A phenylalanine, set among small hydrophobic side chains on a β-strand, marked the site on ferrous iron transport protein A where a nanobody was modelled. Arginines and a lysine lay nearby. Every structure here, like every gain, loss or neutral result, was a computational estimate rather than a measurement.

Target sequence: MAPSLNKIPIGQVCRIKEVTASGILRRRLLDLGFVPGGSVFIVRRAPLGDPTAYLVRGALIALREEEAATIDCRVKEEEDAFC

Starting nanobody: QVQLQESGGGLVQAGGSLRLSCAASGSTSGILFMGWYRQAPGKEREFVAGIISGARTQYADSVKGRFTISRDNAKNTVYLQMNSLKPEDTAVYYCAVALRIITASGYDPDDWRAYWGQGTQVTVSS

The two are predicted to dock like this:
Amino acid sequence: MAPSLNKIPIGQVCRIKEVTASGILRRRLLDLGFVPGGSVFIVRRAPLGDPTAYLVRGALIALREEEAATIDCRVKEEEDAFC
Amino acid sequence: QVQLQESGGGLVQAGGSLRLSCAASGSTSGILFMGWYRQAPGKEREFVAGIISGARTQYADSVKGRFTISRDNAKNTVYLQMNSLKPEDTAVYYCAVALRIITASGYDPDDWRAYWGQGTQVTVSS
């Protein structure tokens, strides 16, 4: 089962599998570079645990937990082996 | 492939200073992030400081004003100057880099990897 992006620990890289958001949020996420097949590095969390900063396409993008939860992804090392 | 060499950790009294270094070698073109994380016994790893896209610095709130991150691009080396150290800064400090990968099928700006150092112990006594 692919976890959502909000559950990936800081310092990890994951590959996006699907963006399940709809409407305006979906378009904004895709435009920012959160796309199927793309990689995301989880840089830091705010002290209160939200928002989290992600590195995507060379830009630092902050997402709230509910926004990141609409992005299904897998840690890259485990994904290198699928057929 | 990237190798990371950390140095500069040690034992210091509260209020003291240390300077950590992390040198990246190997296939270092495409580095987009260099930074420091730390992990104290029984705690989760936390972000300390980082440099993004070669110039933009980020700091954890707990270290702002005390720690300074810098990068020597010619040497692919990141430094963490730690001043006014406190016992709660005691941890293993890890260097991390994220860089883009060029595959046999060409350059993919959305494909990258992260690499981590072995860690260097910083102990701050009261």
């Amino acid at each position: 089962m692919a976890p959502s992006l909000n559950k990936i620990p800081i310092g990890q890289v994951c590959r996006i599998k699907e963006v399940t958001a709809s409407g305006i949020l979906r378009r904004r996420l895709l435009d920012l570079g959160f796309v199927p097949g793309g990689s995301v590095f989880i840089v830091r969390r705010a002290p209160l645990g939200d928002p989290t900063a992600y590195l995507v396409r060379g830009a630092l993008i902050a997402l709230r937990e509910e926004e990141a939860a609409t992005i299904d992804c897998r840690v890259k090392e485990e994904e290198d082996a699928f057929c | 492939q990237v190798q990371l060499q950390e140095s500069g950790g040690g034992l210091v009294q509260a209020g003291g200073s240390l300077r950590l270094s992390c040198a990246a070698s190997g296939s270092t073109s495409g580095i987009l992030f260099m930074g420091w994380y730390r992990q104290a016994p029984g705690k989760e790893r936390e972000f300390v400081a980082g440099i993004i896209s070669g110039a933009r610095t980020q700091y954890a709130d707990s270290v702002k004003g005390r720690f300074t991150i810098s990068r020597d691009n010619a040497k692919n080396t990141v430094y963490l100057q730690m001043n006014s150290l406190k016992p709660e800064d005691t941890a293993v400090y890890y260097c991390a880099v994220a860089l883009r990968i060029i595959t046999a099928s060409g350059y993919d700006p959305d494909d990258w990897r992260a690499y981590w150092g072995q860690g260097t112990q910083v102990t701050v006594s009261s």

Residues were numbered sequentially along each chain, without an antibody numbering scheme. Every swap was made in the nanobody, and each design was compared with the baseline, the best design up to that point.

## Design 1: positions 33, 59, 112 and 113

Phe33Pro, Tyr59Gln, Trp112Arg and Arg113Asn together gave a large predicted loss. In the baseline, Phe33 of CDR1 lay against target Phe41 and Val43, and the Tyr59 backbone in CDR2 hydrogen-bonded to target Arg44. In CDR3, Trp112 covered target Ser39, Leu55, Val56 and Arg57, while Arg113 sat near the like-charged target Lys76. The variant could not be placed reliably, perhaps because two aromatic anchors were removed at once.

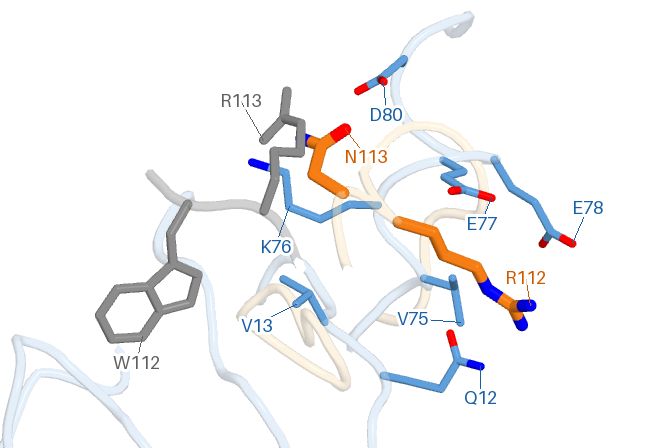
Trp112Arg and Arg113Asn laid onto the earlier pose near target Val13, Lys76 and Glu78, with old side chains gray, new ones orange and target residues blue. Throughout, dashed lines are the polar contacts of just the one model drawn; the text counts only contacts that most of the models share.

## Design 2: positions 58 and 112

Gln58Asn with Trp112Leu also brought a large predicted loss. Gln58, in CDR2, had hydrogen-bonded to target Arg44 and touched target Leu60. No dependable binding mode emerged. Asparagine has a shorter reach than glutamine and leucine less surface than tryptophan, so either could have contributed.

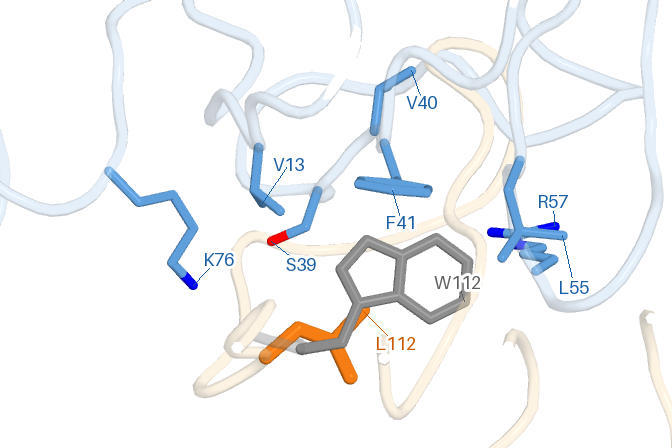
Trp112Leu laid onto the earlier pose beside target Ser39, Phe41 and Leu55.

## Design 3: positions 113 and 115

Arg113Tyr and Tyr115Phe, both in CDR3, produced a predicted gain. Tyr113 rested against target Lys76, Asp80 and Ala81, without the charge repulsion that arginine probably suffered. Phe115 reached target Glu78, whereas Tyr115 had lacked a stable partner. Elsewhere, binder Ile52 picked up target Leu55, and binder Ser53 gave up its hydrogen bond to the backbone of target Gly58. The credit could not be divided, and both swaps entered the baseline.

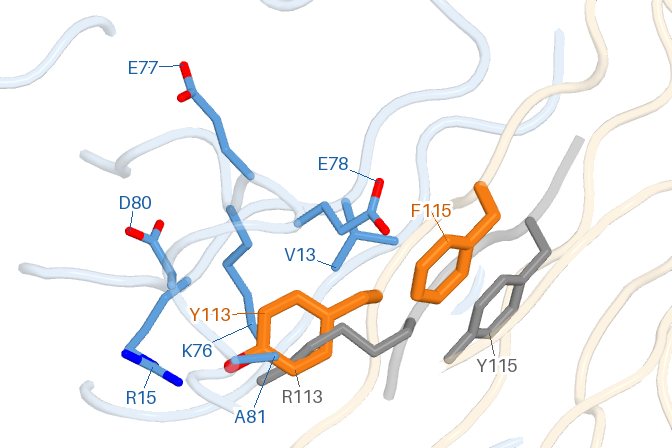
Arg113Tyr and Tyr115Phe with target Lys76, Glu78, Asp80 and Ala81.

## Design 4: position 98

Ala98Val, in CDR3, yielded a predicted gain on its own. Alanine had touched only target Phe41; valine kept that contact and added target Val13. Its two extra methyl groups plausibly filled space between these hydrophobic side chains. Val98 was carried forward.

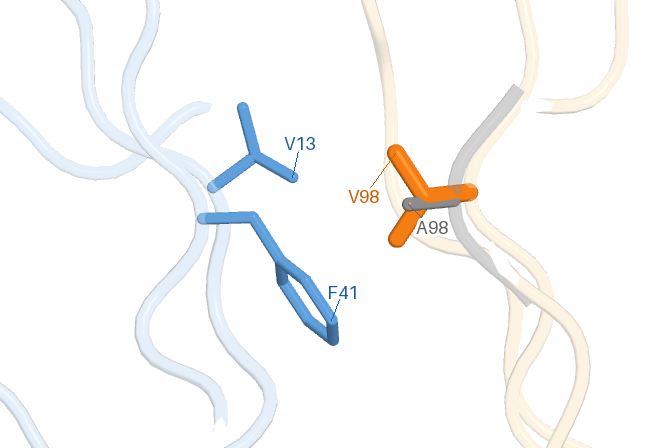
Ala98Val beside target Val13 and Phe41.

## Design 5: positions 32 and 114

A large predicted loss followed Leu32Ser and Ala114Pro. Leu32 of CDR1 had leaned on target Leu55, while Ala114 of CDR3 only grazed target Gly11, Val13 and Glu78. The new complex was too uncertain to interpret. Serine may have surrendered hydrophobic contact, or proline may have distorted the loop.

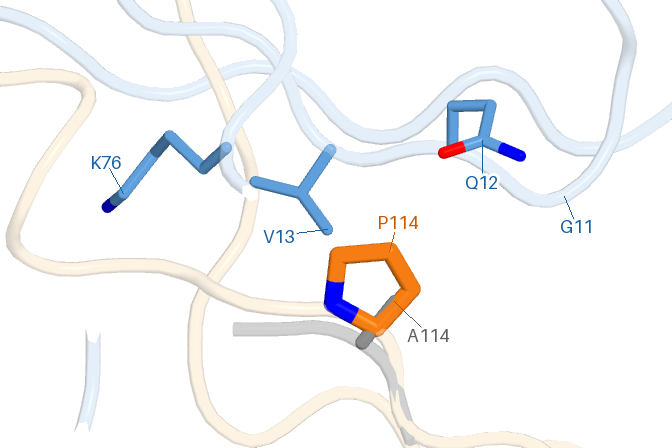
Ala114Pro laid onto the earlier pose near target Gly11, Gln12 and Val13.

## Design 6: positions 33 and 111

Phe33Met and Asp111Glu led to a large predicted loss. Phe33 had met target Phe41, and Asp111 of CDR3 had formed a salt bridge with target Lys76. Although the swaps preserved hydrophobicity and charge, no credible pose resulted, suggesting that shape or length mattered too.

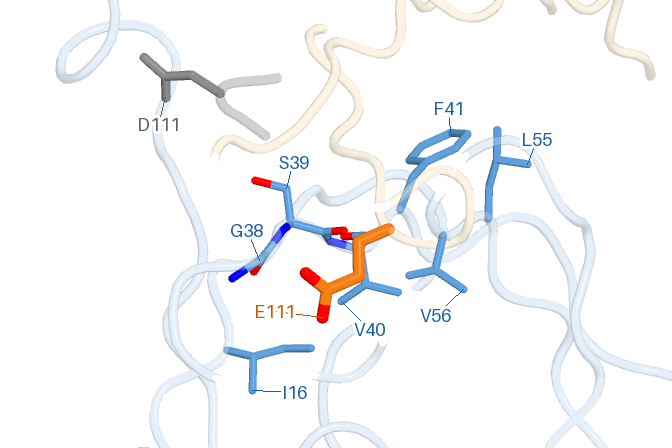
Asp111Glu laid onto the earlier pose near target Ser39, Val40 and Phe41.

## Design 7: positions 110 and 113

The CDR3 pair Asp110Ser and Tyr113Phe caused a large predicted loss. Asp110 had touched target Gly38 and hydrogen-bonded through its backbone to target Ser39. Tyr113 had lain against target Lys76, Asp80 and Ala81. With the variant's position unresolved, the missing carboxylate and missing hydroxyl both remained suspects.

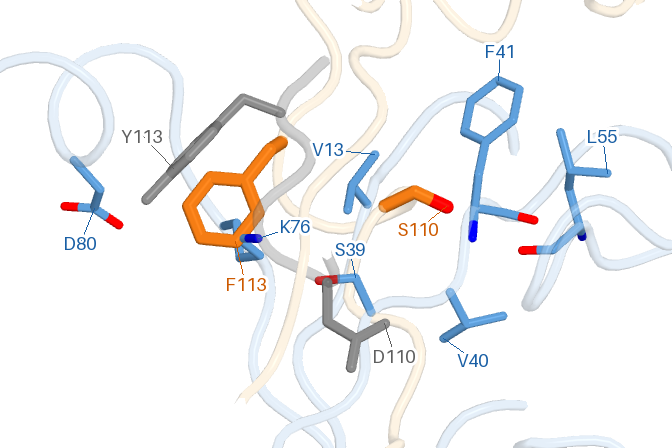
Tyr113Phe and Asp110Ser laid onto the earlier pose near target Ser39, Lys76 and Asp80.

## Design 8: positions 111 and 113

Combining Asp111Leu with Tyr113Met gave a large predicted loss. Leucine could not maintain the salt bridge to target Lys76, and methionine only brushed target Val13, leaving the tyrosine's partners behind. Binder Phe115 also came away from target Glu78 and Phe82. Hydrophobic chains seemed poor substitutes along this charged edge.

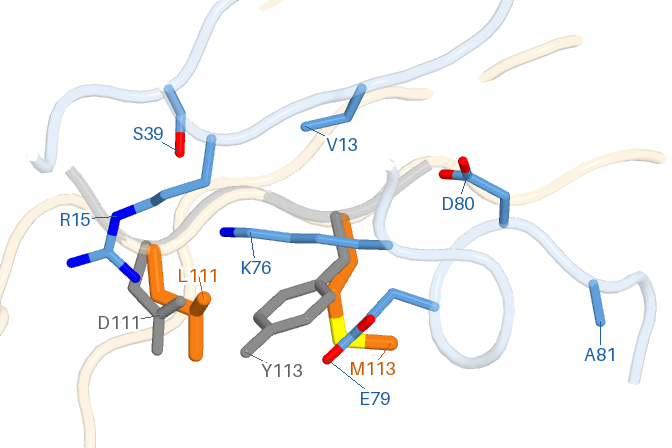
Tyr113Met and Asp111Leu with target Val13, Arg15, Lys76 and Asp80.

## Design 9: position 115

Phe115Leu alone resulted in a predicted loss. The ring had packed against target Glu78 and Phe82, but leucine merely skimmed the glutamate. Hydrophobicity was apparently insufficient without the ring's reach and flat face.

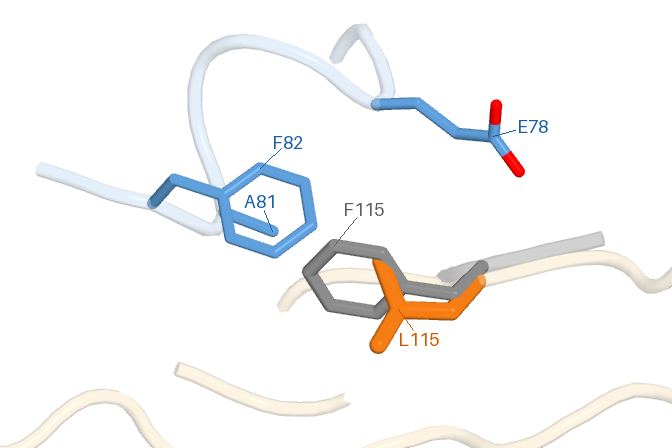
Phe115Leu beside target Glu78, Ala81 and Phe82.

## Design 10: positions 56 and 112

With Arg56Leu and Trp112Glu came a large predicted loss. Arg56 of CDR2 had hydrogen-bonded to the backbone of target Gly58. Trp112 had touched target Ser39, its backbone bonding to target Lys76. The model found no convincing arrangement, possibly because a charged side chain had replaced a broad aromatic one.

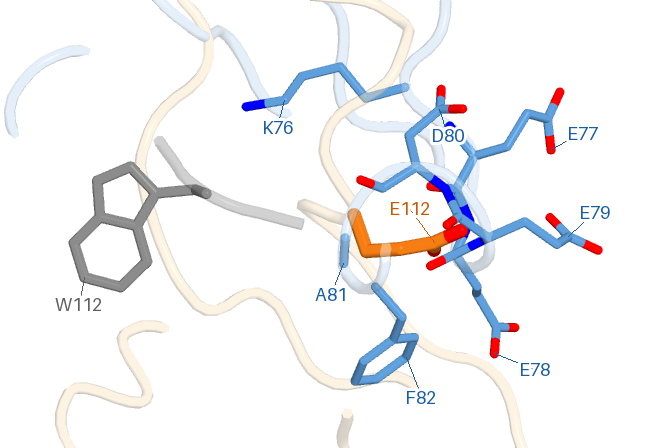
Trp112Glu laid onto the earlier pose near target Lys76, Glu78 and Asp80.

## Design 11: positions 98 and 115

Val98Tyr and Phe115Asn incurred a large predicted loss and left the pose in doubt. Tyrosine may have been too bulky for valine's place against target Val13 and Phe41, while asparagine offered no ring to target Glu78 and Phe82.

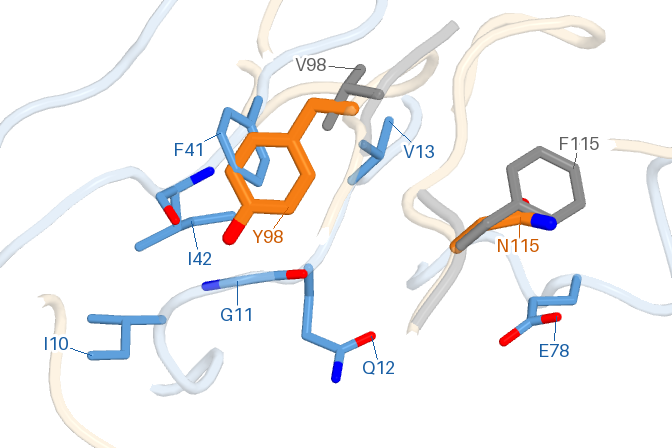
Val98Tyr and Phe115Asn laid onto the earlier pose near target Val13, Phe41 and Glu78.

## Design 12: positions 32, 56, 59 and 115

Leu32Asp, Arg56Asp, Tyr59Trp and Phe115Tyr amounted to a large predicted loss. The original residues had contacted, respectively, target Leu55, Gly58, Arg44, and Glu78 with Phe82. No trustworthy complex was obtained. A carboxylate beside leucine was one plausible cost, but no swap was isolated.

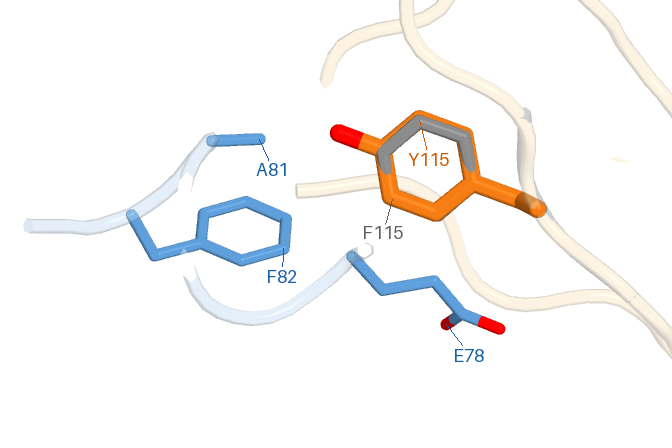
Phe115Tyr laid onto the earlier pose beside target Glu78, Ala81 and Phe82.

## Design 13: positions 111 and 115

Asp111Tyr plus Phe115Met registered a large predicted loss. Tyr111 touched target Lys76 but could not pair with its charge, and Met115 made no lasting contact. Binder Tyr113 also slipped off target Asp80 and Ala81, suggesting that these CDR3 contacts supported one another.

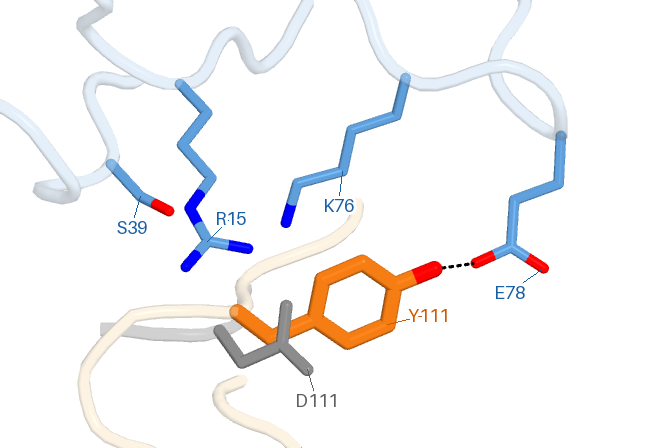
Asp111Tyr with target Arg15, Ser39 and Lys76.

## Design 14: positions 56, 57, 104 and 107

Arg56Gln and Thr57Pro in CDR2, with Ala104Ser and Tyr107Ser in CDR3, delivered a predicted gain. None of the new residues held a steady contact, and the bond from position 56 to target Gly58 disappeared. Elsewhere, binder Ile101 reached target Phe82, binder Asp111 met target Arg15, and the backbone of binder Trp112 bonded to target Ser39. The swaps may have repositioned the loops, though their own contacts did not explain the result. All four joined the baseline.

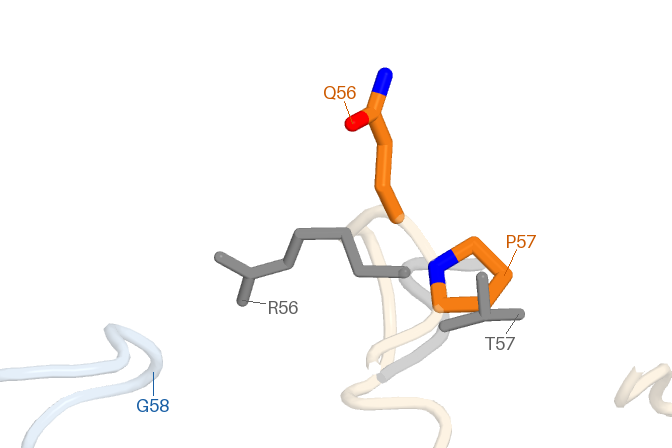
Arg56Gln and Thr57Pro near target Gly58.

## Design 15: positions 33 and 108

Phe33Tyr and Asp108Tyr gave a predicted loss. Tyr33 kept target Phe41 and added target Val43. In CDR3, however, Tyr108 traded a salt bridge with target Arg15 for packing against that residue and target Gly37. Binder Tyr113 also lost a hydrogen bond to target Lys76. The forfeited polar interactions may have outweighed the added packing.

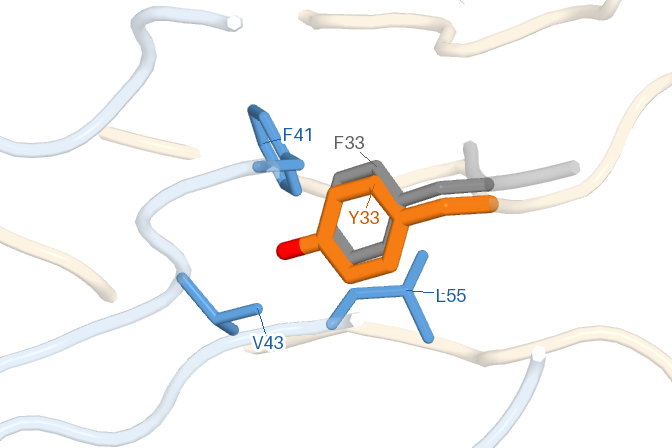
Phe33Tyr with target Phe41, Val43 and Leu55.

## Design 16: positions 59, 110, 111 and 115

A predicted loss accompanied Tyr59His, Asp110Tyr, Asp111Tyr and Phe115Ile. His59 retained the hydrogen bond to target Arg44, which used the binder's backbone. Tyr110 and Ile115 had no stable partners, and Tyr111 touched target Arg15 without the former salt bridges to it and target Lys76. The cost therefore probably arose in CDR3.

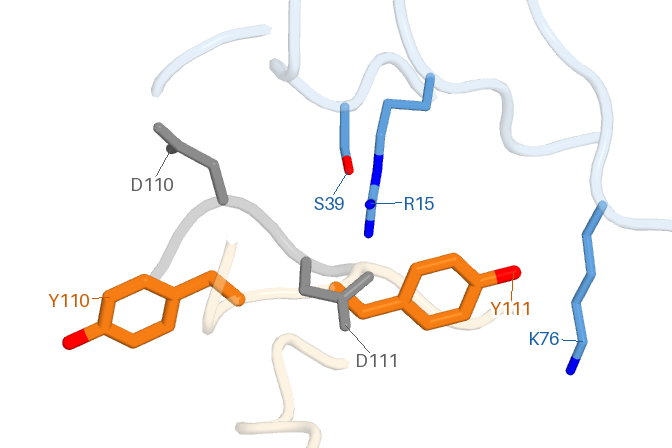
Asp110Tyr and Asp111Tyr near target Arg15, Ser39 and Lys76, with the old binder laid onto the new pose.

## Design 17: positions 33 and 111

Phe33Met and Asp111Glu, repeated on the newer baseline, again gave a large predicted loss. Met33 still touched target Phe41, and Glu111 still bridged target Arg15 and Lys76. However, binder Val98 left target Val13, binder Asp108 lost its salt bridge, and binder Tyr113 lost its hydrogen bond. These conservative swaps seemed to preserve their own contacts at their neighbours' expense.

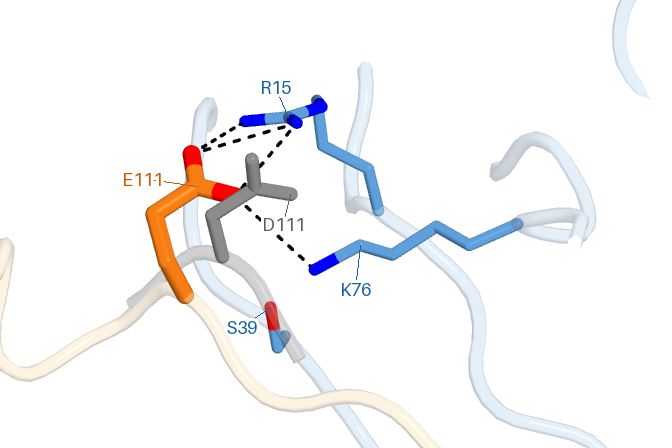
Asp111Glu with target Arg15, Ser39 and Lys76.

## Design 18: positions 52 and 58

Ile52Val and Gln58Glu, both in CDR2, left the prediction essentially unchanged. Valine still met target Leu55 and Leu60, and glutamate turned the hydrogen bond with target Arg44 into a salt bridge. Exposed ion pairs often add little because water competes for both charges. Neither swap was kept.

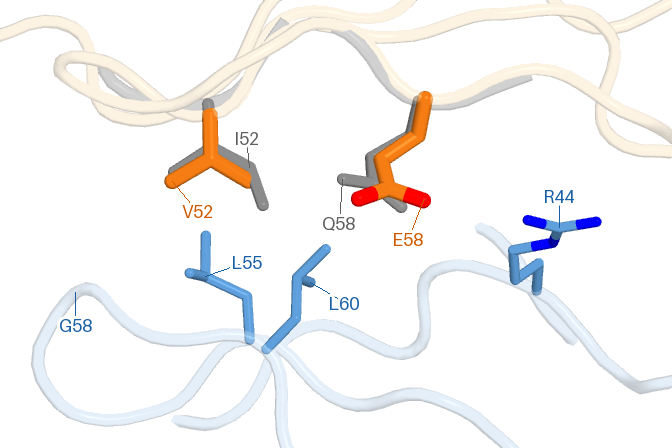
Ile52Val and Gln58Glu with target Arg44, Leu55 and Leu60.

## What the predictions favored

Design 14 was the best overall, a large predicted gain over the start, with an interface modelled at moderate confidence. It carried Arg56Gln, Thr57Pro, Ala98Val, Ala104Ser, Tyr107Ser, Arg113Tyr and Tyr115Phe.

Final nanobody: QVQLQESGGGLVQAGGSLRLSCAASGSTSGILFMGWYRQAPGKEREFVAGIISGAQPQYADSVKGRFTISRDNAKNTVYLQMNSLKPEDTAVYYCAVVLRIITSSGSDPDDWYAFWGQGTQVTVSS

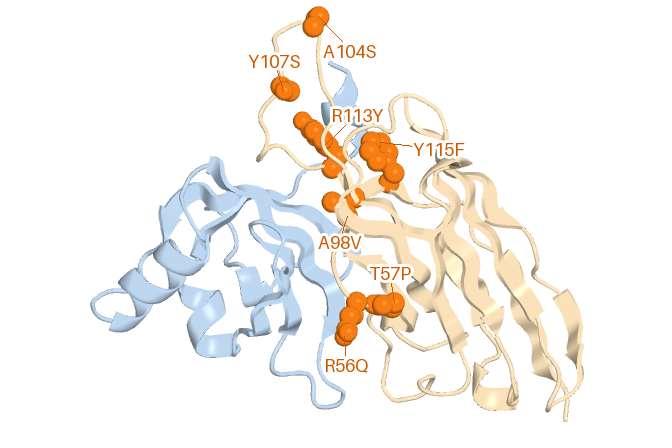
The final complex, with the target pale blue, the binder pale orange and side chains that differ from the start as orange spheres.

The predictions favored a closely fitted hydrophobic centre, with binder Phe33, Val98 and Trp112 around target Phe41, and the valine also reaching target Val13. Binder Tyr37, Phe47, Ile52 and Gln58 extended the interface across target Ile10, Val43, Arg44, Leu55 and Leu60. At the charged edge, they favored aspartates at binder positions 108 and 111, facing target Arg15 and, from 111, target Lys76. Against the target's terminal helix, they preferred tyrosine at binder position 113 and phenylalanine at 115.

Single swaps supported only Val98 and Phe115, so the other preferences rested on combinations or modelled contacts. Within that limit, the predictions argued against removing the binder's aromatic rings, neutralizing its CDR3 aspartates, crowding position 98 or setting a positive charge beside target Lys76.